# A minibinder against a bacterial phosphoesterase

The target is a bacterial phosphoesterase, with the sequence: MLNSRQQLSMFVPVQAAIELEQVRRIVDPVQSSLIPAHITLCREDELGDLPAIRSRLQSLHLPAISLSFAPAEIFYEHGLIMHCVAGEDAFLHLREFVLDSKDIRAQRPHLTLAHSRNPKAPNNSLEVAASLPTPLQLVFPSICLIEQSSNHPWRVLETYEFSDGA

The starting binder is: MSRRRFKSRRPAREAIQELIDFIDYSDSPDLEEMMFALRRLKKKGVLPDVEIEELEEEAKEFFDAGNNNYNKYIKVLKKYL

The two are predicted to dock like this:
């Protein structure tokens, strides 16, 4: 049976992601082949009323989300994660807007470099991740509706642009 | 006094919080990944086997292909904090 799931995610812009992708290819080549560097905004269990969510996203008038991340740390076995240290309030307000509710999971934004679910890559280490500038400041210009079928790479179905901050 | 087997609850709470963090910060685990994580929790020996078996049964309920319910399973796990 074909398994598919949809999520909303914010991708790191290509020019800002050059060093991130170099690190991700080394520390988690499996995940790097499936999806670019990103922040998950909403997981599949939050997308029950997808038509309403898409309608709200089509009227999106919020500024781009700016987040800052702490140095990488080990997370759950051989995982590597960068925790958010600035911008979390805007991220929460965006989730509340998208989901049209304040009664939602308190999800903190994070940037995952290596997932413990994948086999540990030979060069997976904090030393490799330490080459990233920190605090790492990123600006996310858009929200993407994405879909994964089985274990294939995620594909972008729709893109919703944030407004310029003016 | 029945304190011969009294255990600190901190190791169990720490292991449960790690599992919650795994769900929140990994790439949206499916049932197979959750069962792997629960087997690792079992190996830590911080919860009775009957409780691990209950968590496994609940994972089978909330993690189904294309219908993973992370919010409900996290609420189950939070009862152990």
């Amino acid at each position: 049976m074909l398994n598919s799931r949809q999520q909303l995610s914010m991708f790191v812009p290509v020019q800002a992601a050059i060093e991130l992708e170099q690190v991700r290819r080394i520390v988690d080549p499996v995940q790097s082949s499936l999806i670019p560097a990103h922040i998950t905004l909403c997981r599949e269990d939050e997308l029950g009323d997808l038509p309403a969510i898409r309608s709200r996203l089509q009227s999106l008038h919020l500024p781009a989300i700016s987040l800052s991340f702490a140095p990488a740390e080990i997370f759950y076995e051989h995982g590597l994660i960068m925790h958010c240290v600035a911008g979390e309030d805007a991220f929460l307000h965006l989730r509340e807007f998208v989901l049209d509710s304040k009664d939602i999971r308190a999800q903190r934004p994070h940037l995952t470099l290596a997932h413990s679910r994948n086999p540990k890559a030979p060069n997976n280490s904090l030393e490799v991740a330490a080459s990233l500038p920190t605090p790492l400041q990123l600006v996310f210009p858009s929200i993407c509706l994405i879909e994964q079928s089985s274990n294939h790479p995620w594909r972008v179905l729709e893109t919703y642009e944030f407004s310029d901050g003016a | 006094m029945s304190r011969r087997r009294f255990k600190s609850r901190r190791p169990a709470r720490e292991a449960i919080q790690e599992l919650i963090d795994f769900i929140d910060y990994s790439d949206s685990p499916d049932l197979e990944e959750m069962m792997f994580a629960l087997r690792r929790l079992k190996k830590k020996g911080v919860l009775p086997d009957v409780e691990i078996e209950e968590l496994e049964e609940e994972a089978k309920e909330f993690f189904d292909a294309g219908n993973n319910n992370y919010n409900k399973y996290i609420k189950v796990l939070k009862k152990y904090l």

All structures and binding outcomes here are computed predictions, and none comes from an experiment.

## The contacts of helices 1, 2 and 4

The first trial, I23E/N71E, comes out behind the starting design in the prediction. Originally, binder I23 makes a backbone hydrogen bond to target R43, while binder N71 bonds to target D45 and R105. The mutant cannot be placed reliably on the target. A glutamate near D45 might be repelled, but neither mutation is tested alone.

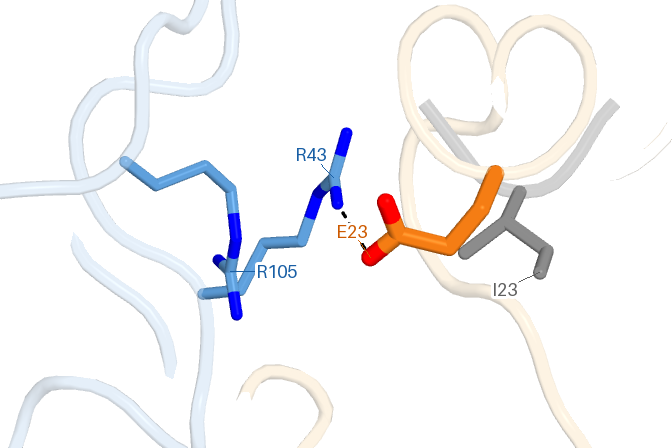
I23E near target R43 and R105, with the old side chain gray, the new one orange and target residues blue. These views use one predicted model apiece and draw its polar contacts as dashes; a bond that most other predictions lack is treated as absent in the text.

With R40Y/A65Y, the modelled interaction is essentially unchanged. In helix 2, position 40 trades a salt bridge to target E77 for contact with target Y76. The loop tyrosine at 65 reaches target N3, R5, Q148 and S150, where alanine only grazed N3. Gains and losses may cancel, and the starting design is kept.

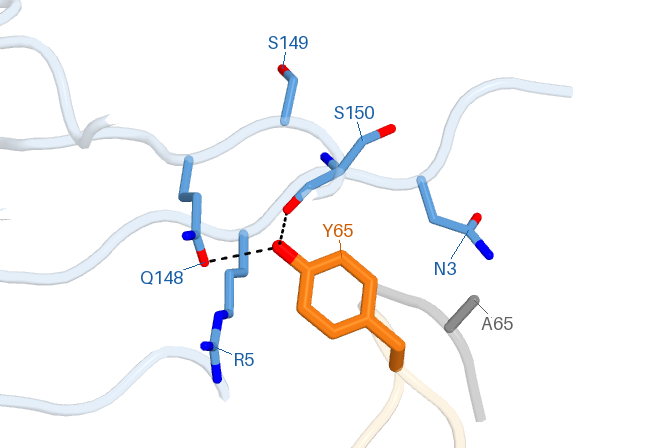
A65Y with target N3, R5, Q148, S149 and S150.

N68Y also comes out level in the prediction. This binder loop position gives up a hydrogen bond to target E44 and rests its new ring against target R5, apparently an even exchange. The mutation is not kept.

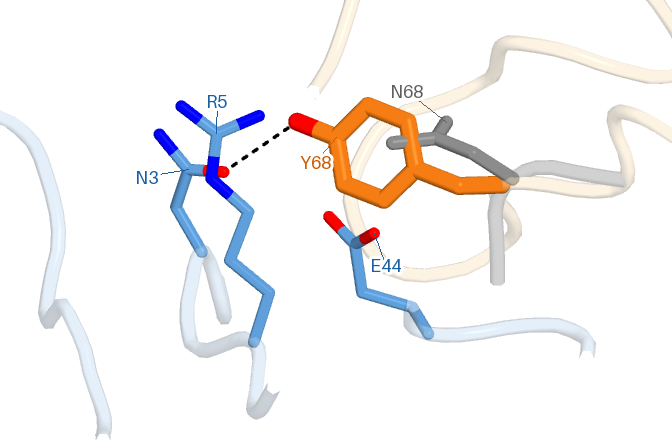
N68Y among target N3, R5 and E44.

E33L makes no real difference to the modelled interaction and is set aside. In helix 2, leucine still lies against target R117 but cannot form the glutamate's salt bridge. That charge pair seems dispensable here, although a new one between binder D30 and target R5 may compensate.

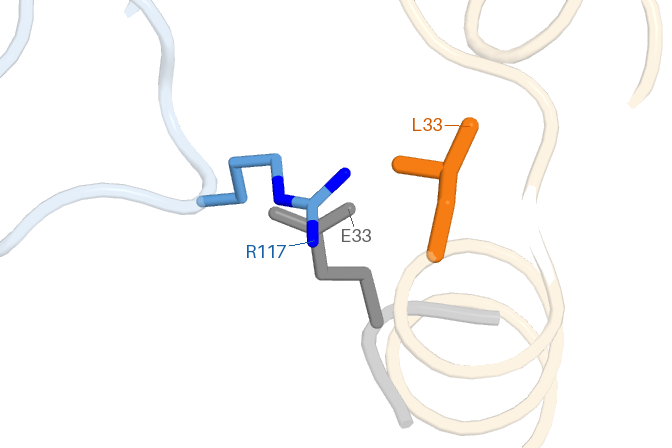
E33L beside target R117.

The E18L/D21P trial falls far behind in the prediction. In helix 1, E18 had skimmed target Y76 and D21 had leaned on target F75, but the mutant has no dependable bound arrangement. Proline lacks the amide hydrogen a helix uses and may distort this one, though the leucine could also contribute.

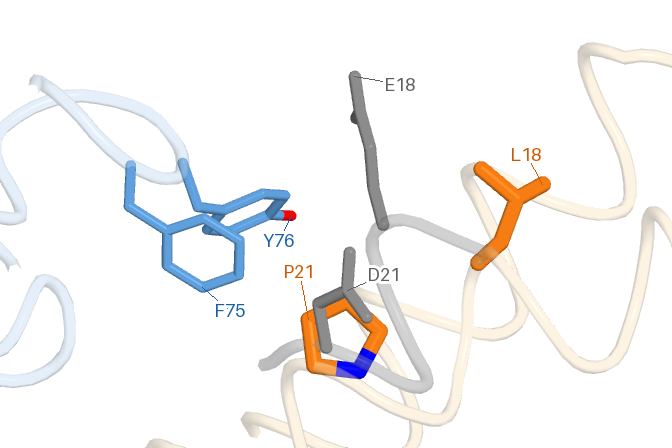
E18L and D21P near target F75 and Y76.

With K78E, the modelled interaction gets much stronger, and this becomes the best design so far. The lysine in helix 4 had no steady partner, and the glutamate only brushes target R105, while binder N71 shifts its hydrogen bond from R105 to target E46. These contacts hardly explain so large an effect. Replacing a positive charge with a negative one near an arginine is a plausible cause.

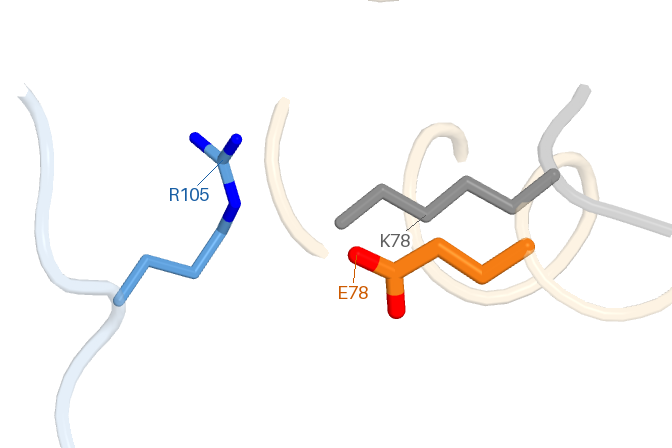
K78E near target R105.

## The central loop and its flanking helices

S26T comes out far behind the best design so far in the prediction. Either residue at this loop position makes a backbone hydrogen bond to target R117, but the neighbors suffer: binder D27 loses its packing against target H115, and binder S28 its bond to target Q7. Threonine's branched side chain may strain the loop.

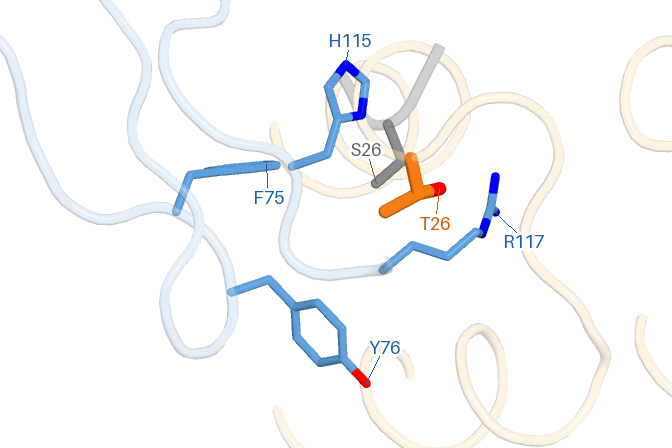
S26T with target F75, Y76, H115 and R117.

The modelled interaction gets weaker with I20S/D21W. Serine at 20 stays marginal to the interface, while the tryptophan settles against target Q107 and R108. Meanwhile, binder D24 loses a salt bridge to target R105, and binder I23 its backbone bond to target R43. The added surface may not repay these losses along helix 1.

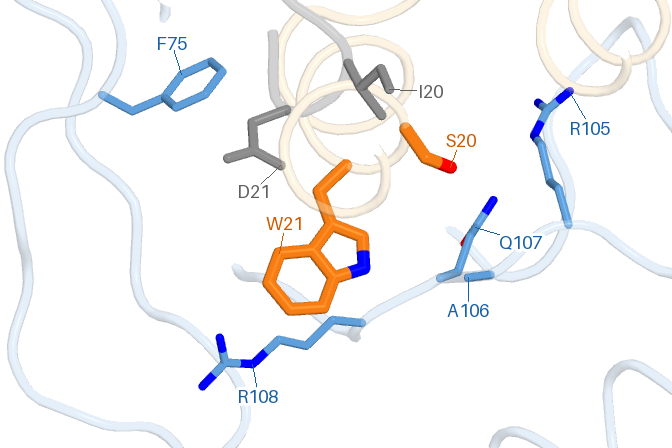
I20S and D21W near target F75, R105, A106, Q107 and R108.

F36W leaves the prediction about where it was and is not carried forward. The larger ring in helix 2 presses against target Y76 and E77, which phenylalanine only grazed. Closer contact alone brings no clear benefit in this setting.

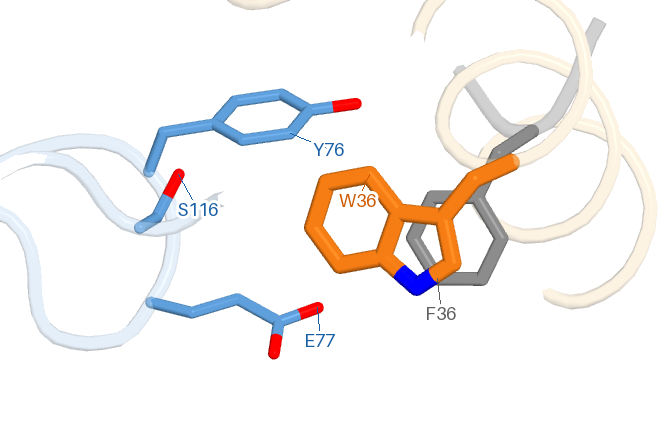
F36W beside target Y76, E77 and S116.

S28E/E33D comes out ahead in the prediction and joins K78E in the best design so far. Binder S28 had hydrogen bonded to target Q7 and E44. The longer glutamate lies along target R5, R117 and W154, bonds to target Q31 and forms a salt bridge with R117. Binder D33 keeps its own bridge to that arginine. Acidic side chains appear to suit this basic patch, though the two mutations cannot be credited separately.

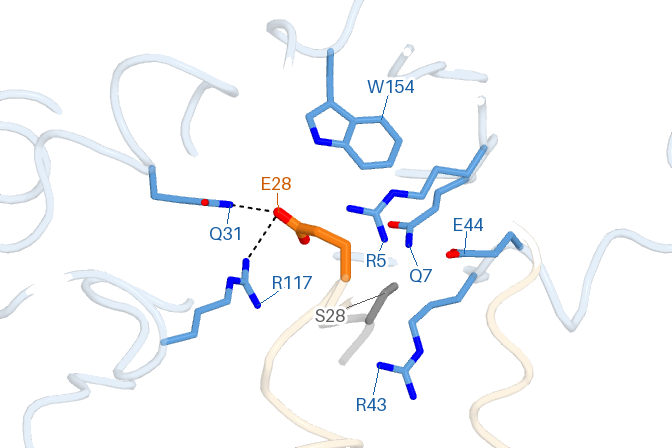
S28E among target R5, Q7, Q31, R43, E44, R117 and W154.

Under A37G the modelled interaction holds steady, and the alanine stays. Removing its methyl group from helix 2 loosens the contact with target Y76, which therefore seems to contribute little.

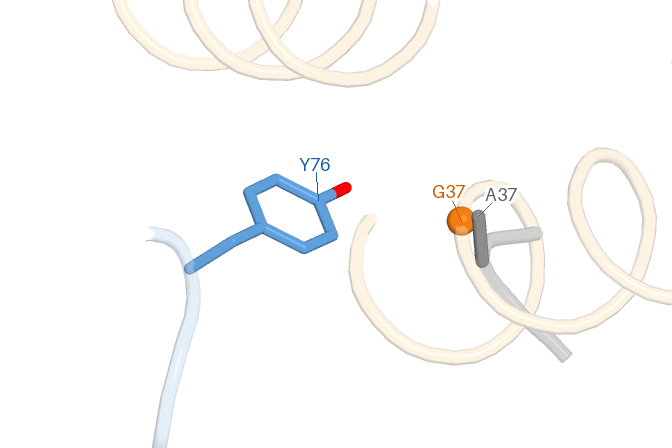
A37G next to target Y76.

## Around the target's histidines

Y25N/D27T makes the modelled interaction much weaker. Binder Y25, in helix 1, had nestled against target F75, I81, H83 and H110, and asparagine keeps only part of that packing. Binder D27 had hydrogen bonded to target Q7, T40, R43, H110 and H115, whereas threonine makes only glancing contacts. Either loss could be responsible.

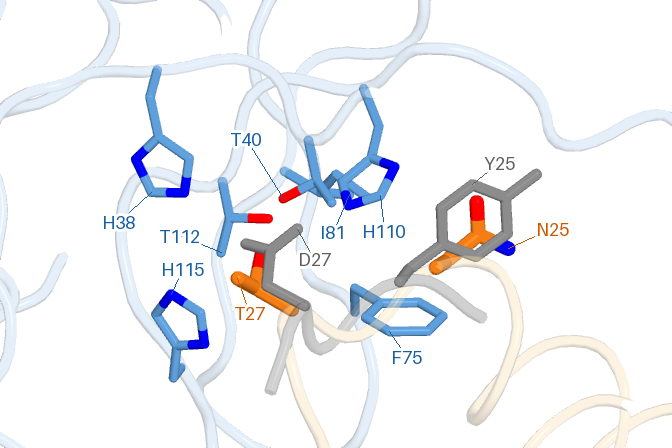
Y25N and D27T with target H38, T40, F75, I81, H110, T112 and H115.

D27N on its own lands far behind in the prediction. Asparagine is close to aspartate in size and still bonds to target T40 and H110, but the links to target Q7, R43 and H115 disappear. This histidine-lined site seems to need a charged carboxylate, for which a neutral amide is a poor substitute.

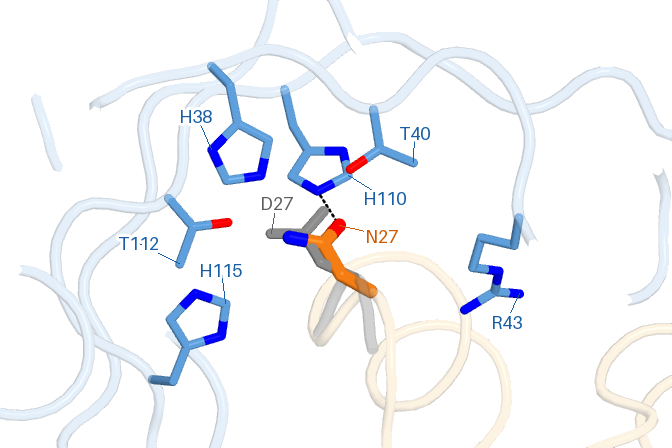
D27N among target H38, T40, R43, H110, T112 and H115.

When D24R is tried, the modelled interaction weakens sharply. The aspartate in helix 1 had formed a salt bridge with target R105 and a hydrogen bond with target Q107. Arginine makes neither and merely skirts target R43 and H110. A positive charge is probably unwelcome between the target's arginines.

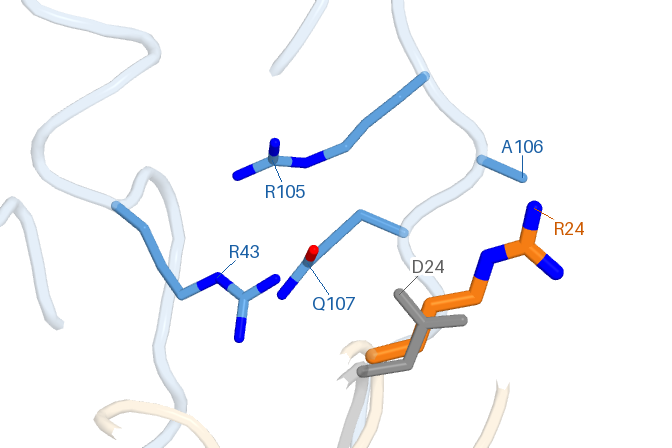
D24R near target R43, R105, A106 and Q107.

In the prediction, Y25S/N68E comes out far behind. Of the tyrosine's partners, serine retains only target F75. At binder position 68, a hydrogen bond to target E44 gives way to two negative charges close together. N68Y lost that bond without harm, so the missing ring, the repulsion or both are likelier causes.

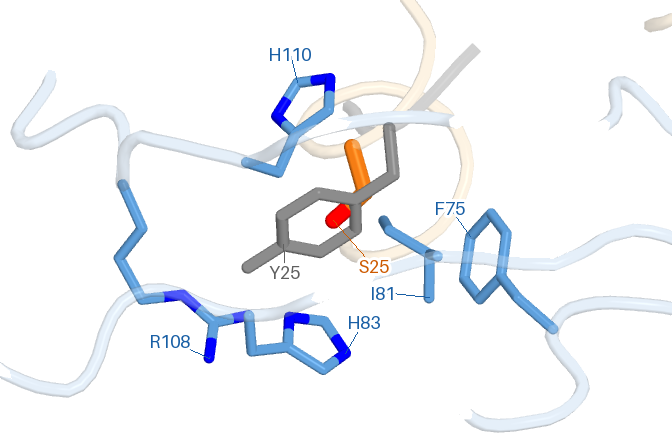
Y25S with target F75, I81, H83, R108 and H110.

## Where the loop meets helix 2

P29L/F36W strengthens the modelled interaction, and both mutations are kept. Binder P29 had only light contacts, while leucine, whose backbone has a free amide hydrogen, makes a backbone bond to target R5. Binder W36 extends the phenylalanine's contact with target Y76 to E77 and S116. F36W alone was neutral earlier, which points toward P29L, but the background has since changed and the credit remains uncertain.

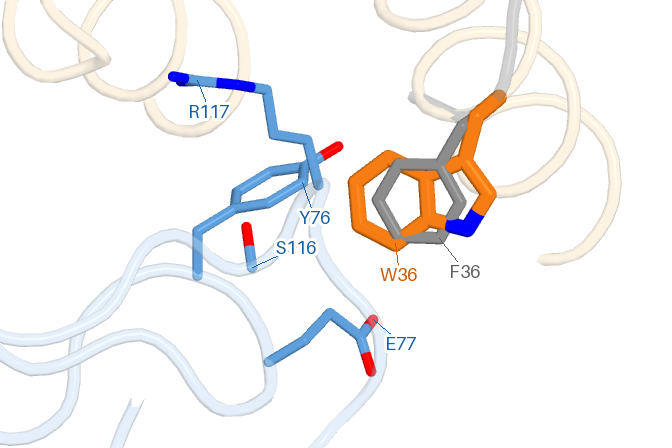
F36W with target Y76, E77, S116 and R117.

## What the target asks of a binder

The best design overall carries S28E/P29L/E33D/F36W/K78E. It comes out far ahead of the start in the prediction, and its modelled interface is a confident one.

Its sequence is: MSRRRFKSRRPAREAIQELIDFIDYSDELDLEDMMWALRRLKKKGVLPDVEIEELEEEAKEFFDAGNNNYNKYIKVLEKYL

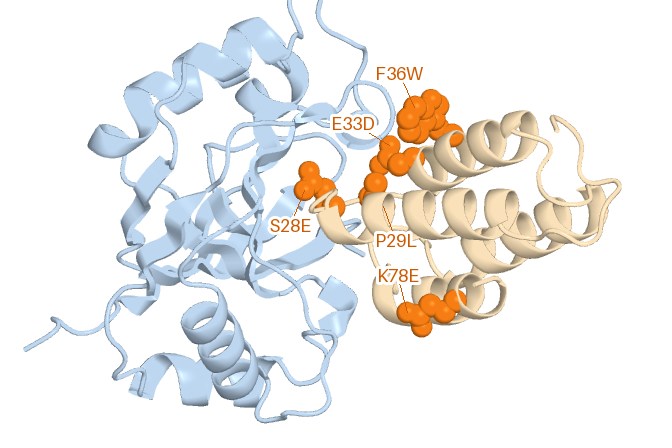
The whole final complex, with the target pale blue, the binder pale orange and side chains that differ from the start as orange spheres.

The predictions favor an interface built around binder positions 24 to 28. They call for an acid at 24 facing target R105, serine at 26, and aspartate at 27 among target T40, H110 and H115. A large aromatic at 25 appears to suit target F75, I81, H83 and H110, although that tyrosine was never changed alone.

Around this core, they favor glutamate at binder position 78, which forms a salt bridge with target R105 in the final model. They also favor two pairs: binder E28 with D33 around target R117, and binder L29 with W36 near target R5 and Y76. Binder positions 33 and 37 tolerate some change, and 68 accepts tyrosine.

The predictions argue against positive charge facing target R105, threonine at binder position 26 and a neutral residue at 27. On the less direct evidence of paired mutations, they also discourage proline within helix 1, a small side chain at 25, and new acids beside target E44 and D45.